# Antibody recognition of a winged helix-turn-helix domain

This site asks a binder to meet exposed carboxylates, aromatic rings and polar backbone in close succession. Covering a ring can shield it from water, but covering a neighboring charge or amide is costly unless the binder supplies a partner. The target is a winged helix-turn-helix domain-containing protein from Halorubraceae, and the binder is an antibody Fv.

Target sequence: MGYDKKPADDDIVEFLKSIDYAARPAEIADATGYSQNYVTGRCRVMWENDQIQREQGRYIVGHDIPGLDSPVVLPEDRKSLVEIVKSVAPSRVSEVRSKSADDIRSFIRDELATDTYPLGNRKVSYATG

Starting Fv: VH: QVQLVQSGAEVKKPGASVKVSCKASGYTKGIRAMHWVRQAPGQGLEWMGETILPEPFSTYNEKFKGKATMTRDTSTSTAYMELSSLRSEDTAVYYCTIFPNMKLDDSYWGQGTLVTVSS VL: DIVMTQTPLSLSVTPGQPASISCRSSQSLLTLLGYNSLEWYLQKPGQSPKLLIYKGSNRASGVPDRFSGSGSGTGFTLKISRVEAEDVGVYYCFQKYNNPYTFGGGTKLEIK

Here is the predicted structure of the unmutated complex.
Amino acid sequence: MGYDKKPADDDIVEFLKSIDYAARPAEIADATGYSQNYVTGRCRVMWENDQIQREQGRYIVGHDIPGLDSPVVLPEDRKSLVEIVKSVAPSRVSEVRSKSADDIRSFIRDELATDTYPLGNRKVSYATG
Amino acid sequence: QVQLVQSGAEVKKPGASVKVSCKASGYTKGIRAMHWVRQAPGQGLEWMGETILPEPFSTYNEKFKGKATMTRDTSTSTAYMELSSLRSEDTAVYYCTIFPNMKLDDSYWGQGTLVTVSS
Amino acid sequence: DIVMTQTPLSLSVTPGQPASISCRSSQSLLTLLGYNSLEWYLQKPGQSPKLLIYKGSNRASGVPDRFSGSGSGTGFTLKISRVEAEDVGVYYCFQKYNNPYTFGGGTKLEIK
């Protein structure tokens, strides 16, 4: 008896195939139009049944994903930048707590936009106000 | 093109219940969840929760847990929201809505249902 | 809960002039996919809300190009390059980053 596939699972896989980066359940929910709580449960079931892959709480389909062609636009404000560091590399948040916004942007670009972290080798740019 | 048509206005006494319906008609590709939003008289918009459509699964704004019950009937393409133990502060216009997603670059809103709670 | 703060509360604009509405969120709305989970709605008098902008800067279907959204993270701006009489109403920003989803308090736009 295989896993109990639900209609949402196909929409989740379709979305994951349309991106070249691992996505969190919240991002999958926003894209597919399902609720975040429902998507979280479905992704876990699919991962446990070898239907999708998981990397640090994020989900992907396939094996290698090159960096995104589109740049990540970093925000101007320090609070948002700290949240990005928490999201990408929670163990390194303490390294940025005393940094200025400019220094945090450089930290993200130089140290977190690498193959070690979920951002990968993506280009990073800054929001213009 | 999707149209959301809601049930008509209701006048209720405190302590009563009301069930608002929202029927979807037209092309429904890309529709995955129905959301509910309230607007008290002269006030802004407030998200209440959502029901996904393929399965009986609802997620609520914590503020409305125990007040609202959101359901759907796929055979009639109709979503429902029941408000229990009505109080005067529940007087509002209640909207059903579908938000944008990867298959929808727009939103769809019902016309709103005025629920008036008065003694 | 993510608090959405809009400024100004109201504005009165001469037709043909620009308008700018600000929205700030208490948390970053930027996703790792490079977009912001932020929408702008217009509610014209006596009508249901209507989507103007999604993902921070994408115009919804049928929305004139005089409307533009910008910003990232916690600060967002809706701009109307030339205000027209039909633009009267209340503008709301809305985040879909985390439950509960929350609207800003609204900005009323009037013609003077």

All structures and binding outcomes here are computed predictions, not measurements. Residues are numbered sequentially along each chain, without an antibody numbering scheme. Each variant is made from, and compared with, the working design, the best one so far.

## Heavy E50->Y and light T31->A

Heavy E50, in CDR-H2, rests against target S35, and light T31, in CDR-L1, against target E27. Predicted affinity falls, and the starting design stays. The variant has no reliable modeled placement, so crowding by the tyrosine is only a possibility.

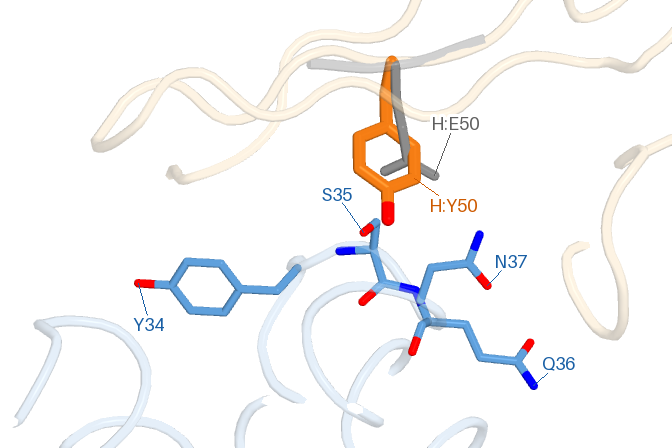
Heavy E50->Y is laid onto the earlier pose near target S35 and Q36, with the old side chain gray, the new one orange and target residues blue. Throughout, dashed lines are the polar contacts of just the one model drawn; the description keeps to bonds found in a majority of the models.

## Heavy K103->P and light S37->R

Heavy K103, in CDR-H3, forms a salt bridge with target E14, while light S37 grazes target D30. The pair is expected to hurt binding and is dropped. Its pose is uncertain. Proline cannot keep the salt bridge and may distort the loop, but the arginine could also be responsible.

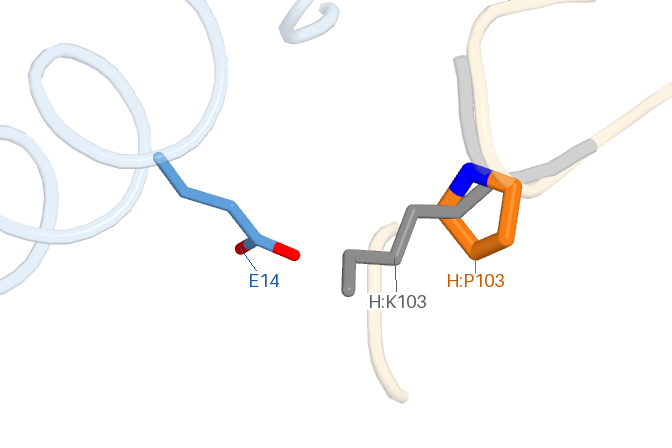
Heavy K103->P is laid onto the earlier pose beside target E14.

## Heavy K103->H and light L33->I

Heavy K103 again gives up its pairing with target E14, and light L33 lies against target F15, I19 and E27. Predicted affinity rises, and this becomes the working design.

Heavy H103 hydrogen-bonds to target D11. Light I33 touches target F15, Y21 and E27, and its backbone bonds to target Y21 and R122. The E14 bridge thus appears replaceable, although the gain could come from either substitution.

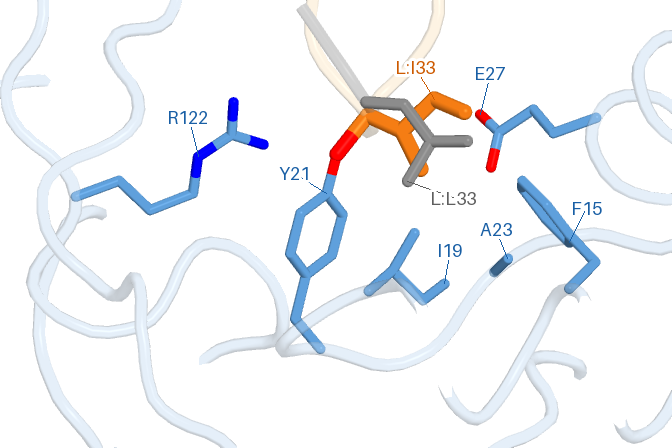
Light L33->I is shown with target F15, I19, Y21 and E27.

## Heavy I52->T and light Y35->R

Heavy I52 contacts target Y34 and Y38. Light Y35 lies against target D30 and hydrogen-bonds to it. A large predicted loss rules the variant out. No dependable pose shows why, but offering arginine near an acid is evidently no guarantee of improvement.

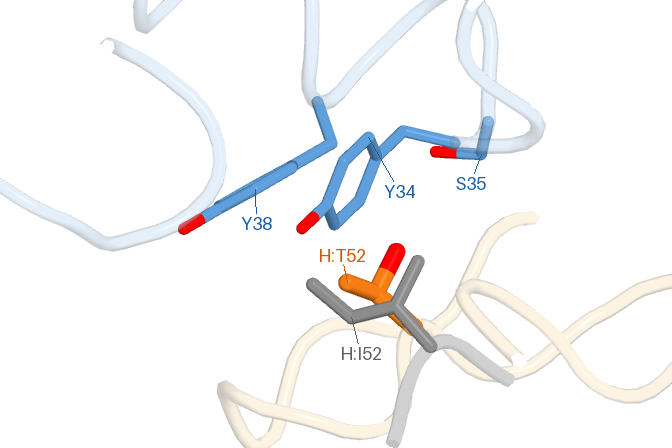
Heavy I52->T is shown with target Y34, S35 and Y38.

## Heavy R32->D and light L30->S

Heavy R32, in CDR-H1, forms a salt bridge with target D11, touches target G33 and Y34, and hydrogen-bonds to that tyrosine. Light L30 only brushes target V72, V73, P75 and I84. Predicted affinity falls sharply, so neither substitution is kept. The pose is unresolved, but aspartate would plausibly turn attraction to D11 into repulsion.

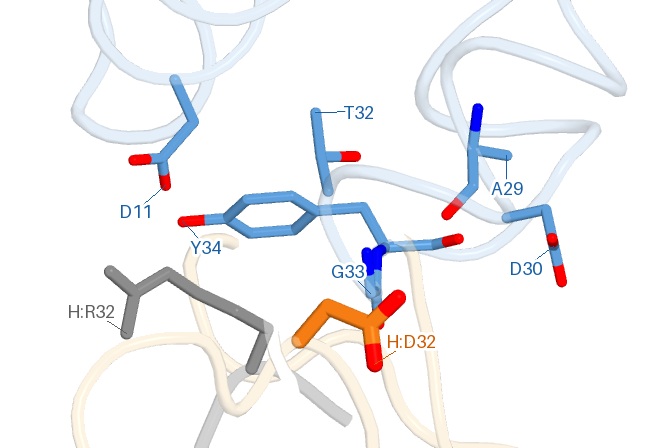
Heavy R32->D is laid onto the earlier pose near target D11, G33 and Y34.

## Heavy N101->S and light L30->S

Heavy N101 sits against target T32 and G33, and light L30 has the same marginal contacts as before. This combination is predicted to boost binding, and both substitutions carry forward.

Heavy S101 skims target D30 through G33, while light S30 makes no lasting contact. These contacts do not explain the gain. Since light L30->S is tolerated here, heavy R32->D is the likelier cause of the preceding loss.

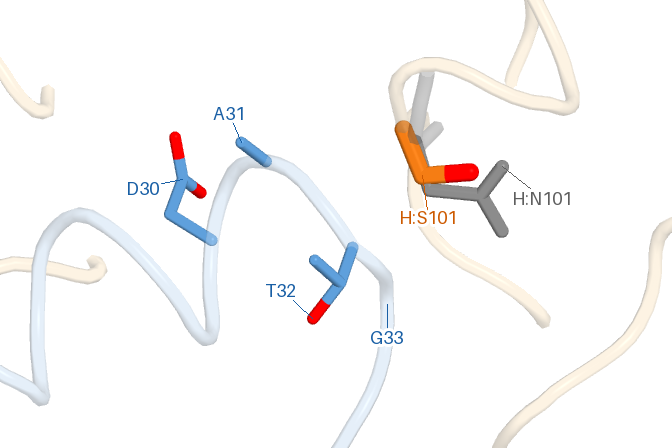
Heavy N101->S is shown with target D30, A31, T32 and G33.

## Heavy M102->E and light Y35->H

Heavy M102 nestles among target E14, F15, A31 and T32, with a backbone-to-backbone hydrogen bond to A31. Light Y35 hydrogen-bonds to target D30. The predicted loss is large, and the working design stands. Without a trustworthy pose the cause is uncertain, though glutamate would bring negative charge into a partly nonpolar patch beside target E14.

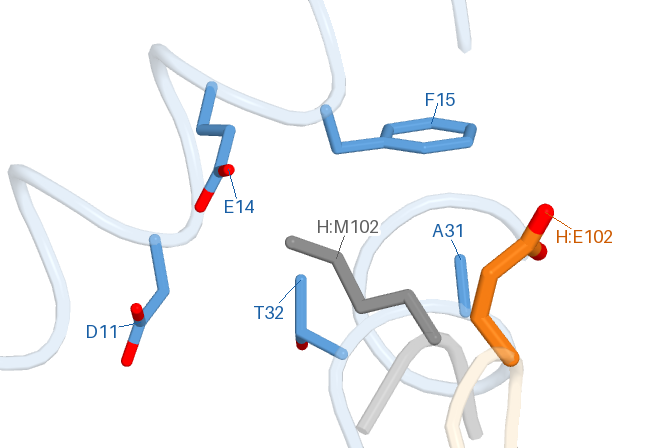
Heavy M102->E is shown with target D11, E14, F15, A31 and T32.

## Heavy T59->V and light L32->K

Heavy T59 touches target N37. Light L32 leans on target R58 and bonds through its backbone to target E27. Predicted affinity is essentially unchanged, and the variant is not adopted.

Heavy V59 keeps the N37 contact, but light K32 finds no stable partner. Light T31 and Y101 lose target E27 and Q36, respectively, while heavy M102 gains target D11. The lost contacts may be minor or offset.

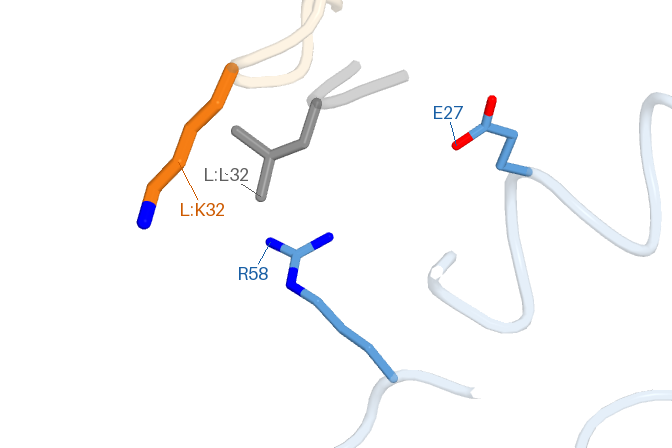
Light L32->K is shown with target E27 and R58.

## Heavy I52->V and heavy E55->I

Heavy I52 meets target Y34 and Y38, while heavy E55 touches target K6 and hydrogen-bonds to target Y38. The substitutions are predicted to diminish binding and are set aside.

Heavy V52 retains both tyrosines. Heavy I55 reaches target P7 and Y38 but cannot make the glutamate's hydrogen bond, and heavy R32 loses its bond to target Y34. These losses may outweigh a new bond from heavy T59 to target S35.

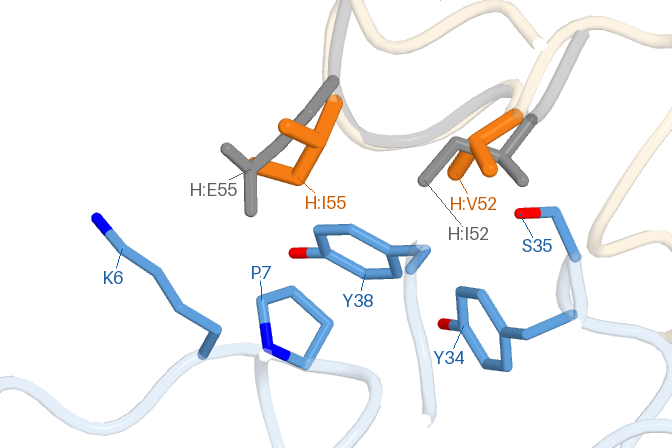
Heavy I52->V and E55->I are shown with target K6, P7, Y34 and Y38.

## Heavy I52->D and heavy S101->N

Heavy I52 lies against target Y34 and Y38, and heavy S101, which reverts to asparagine, lightly touches target D30 through G33. The result is a predicted gain, giving a new working design.

Heavy D52 keeps contact with target Y34 and hydrogen-bonds to both the side chain and backbone of target S35. Heavy N101 again meets target T32 and G33. Heavy A33 and E50 gain bonds to the backbone of target G33 and Q36, respectively, while heavy P54, E55 and F57 shed some contacts. A short carboxylate plausibly suits the hydroxyl and amide of S35, though the reversion may contribute.

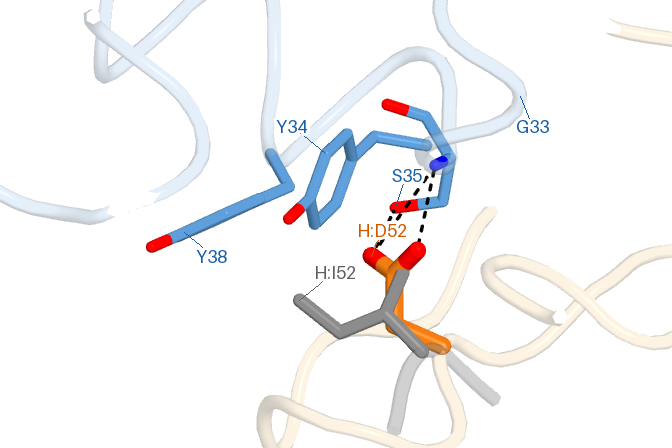
Heavy I52->D is shown with target G33, Y34, S35 and Y38.

## Heavy N101->V and light Y97->F

Heavy N101 contacts target T32 and G33. Light Y97, in CDR-L3, lies along target R24 and bonds to it through the backbone. Predicted affinity falls, and the variant is discarded.

Both replacements preserve those contacts. However, heavy H103 loses its bond to target D11, and heavy M102 trades target D11 and T32 for F15. A shift in CDR-H3 may explain the loss, even though light Y35 regains its bond to target D30.

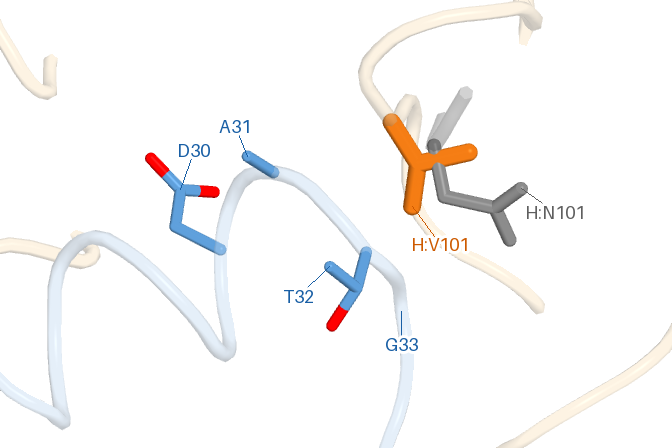
Heavy N101->V is shown with target D30, A31, T32 and G33.

## Heavy F57->L and light Y97->A

Heavy F57 rests against target Y38, and light Y97 against target R24. Together the substitutions are expected to hurt binding, so both rings stay.

Heavy L57 touches target N37 and Y38, but light A97 scarcely reaches target R24 and lacks the backbone bond. Losing aromatic surface at either position could account for the result.

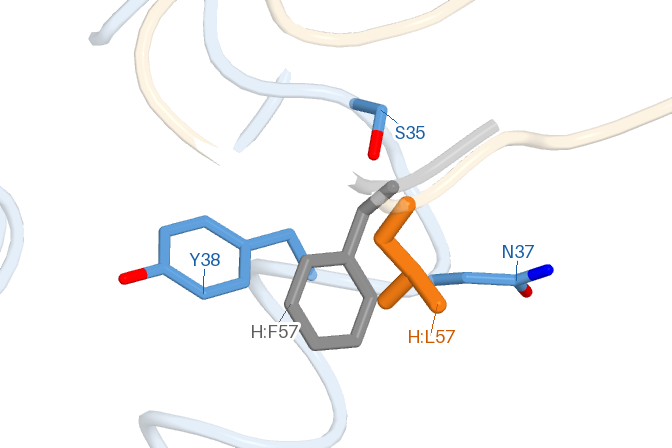
Heavy F57->L is shown with target S35, N37 and Y38.

## Heavy D52->W and heavy F57->W

Heavy D52 hydrogen-bonds to target S35, and heavy F57 contacts target Y38. Predicted affinity falls steeply, leaving the working design in place.

Both tryptophans touch target Y38, but heavy W52 meets target S35 without hydrogen bonding. Heavy E50 and T59 lose interactions with target Q36. The added bulk probably disrupts the polar network around CDR-H2.

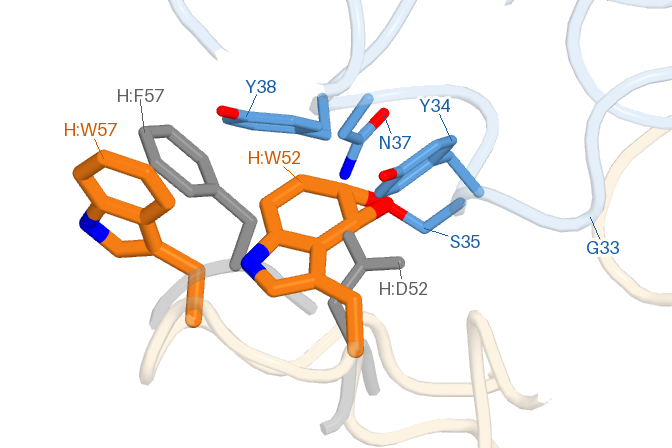
Heavy D52->W and F57->W are shown with target Y34, S35 and Y38.

## Heavy E55->Y and light L32->I

Heavy E55 now touches only target Y38, and light L32 contacts target R58. A predicted loss follows, and neither is retained.

Heavy Y55 spans target Y34 and Y38, light I32 meets target Y21 instead of R58, and light Y35 bonds to target D30. These reasonable-looking contacts offer no clear explanation.

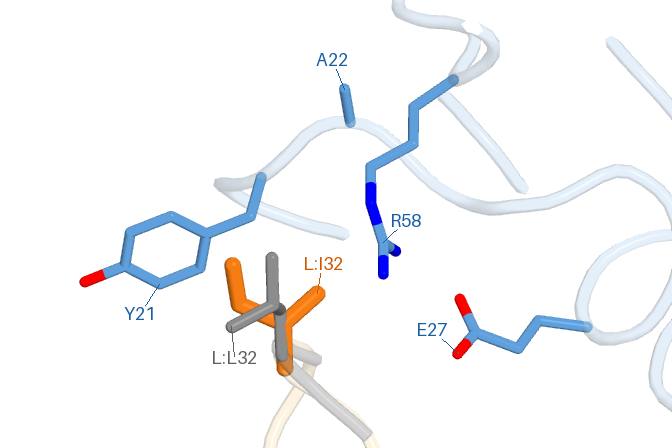
Light L32->I is shown with target Y21, E27 and R58.

## Heavy F57->N and light Y97->D

Heavy F57 and light Y97 lie against target Y38 and R24, respectively. The pair is predicted to diminish binding and is not kept.

Heavy N57 still touches target Y38. Light D97 forms a salt bridge with target R24 but sits near the like charge of target E27. Light N98 loses its bond to R24, and light L32 leaves target R58. Repulsion and lost ring surface may outweigh the bridge.

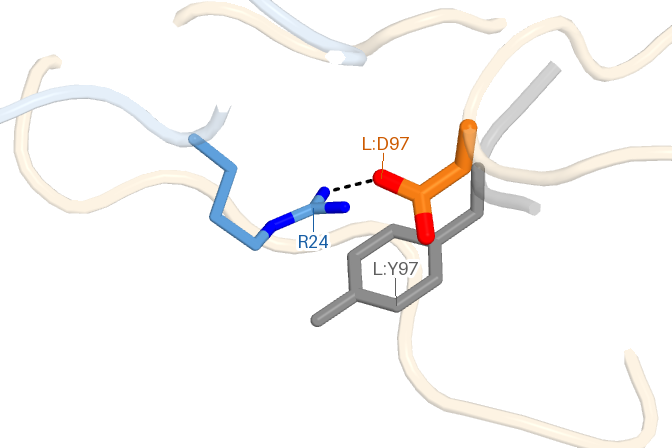
Light Y97->D is shown with target R24.

## What this target wants from a binder

The best design carries heavy I52->D and K103->H with light L30->S and L33->I. Its predicted affinity is far above that of the start, and its interface is modeled with confidence.

Final Fv: VH: QVQLVQSGAEVKKPGASVKVSCKASGYTKGIRAMHWVRQAPGQGLEWMGETDLPEPFSTYNEKFKGKATMTRDTSTSTAYMELSSLRSEDTAVYYCTIFPNMHLDDSYWGQGTLVTVSS VL: DIVMTQTPLSLSVTPGQPASISCRSSQSLSTLIGYNSLEWYLQKPGQSPKLLIYKGSNRASGVPDRFSGSGSGTGFTLKISRVEAEDVGVYYCFQKYNNPYTFGGGTKLEIK

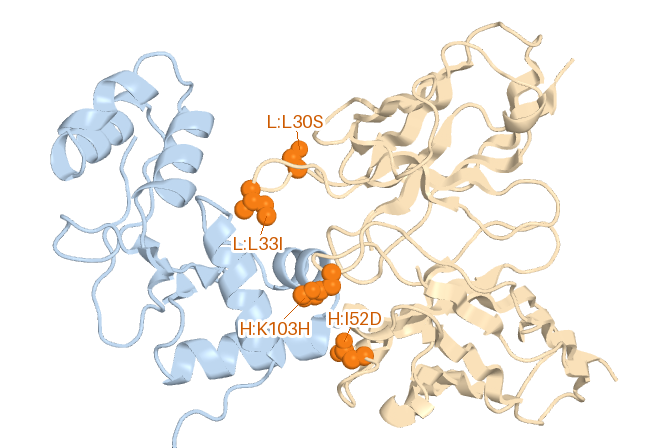
The final complex shows the target in pale blue, the binder in pale orange and side chains that differ from the start as orange spheres.

Because the substitutions come in pairs, preferences at single positions remain inferences. The predictions favor a polar network around target S35 and Q36, built from a short carboxylate at heavy 52 and glutamate at heavy 50. Near target D11 they favor arginine at heavy 32 and histidine at heavy 103, with nonpolar heavy M102 covering target A31 and T32.

They also favor aromatic rings at heavy 57, against target Y38, and light 97, against target R24, along with isoleucine at light 33, against target F15 and I19. Light K96 pairs with target D30 and light Y35 is best left in place, while light 30 needs no large side chain. The predictions argue against acids at heavy 32, heavy 102 or light 97, and against added bulk in CDR-H2.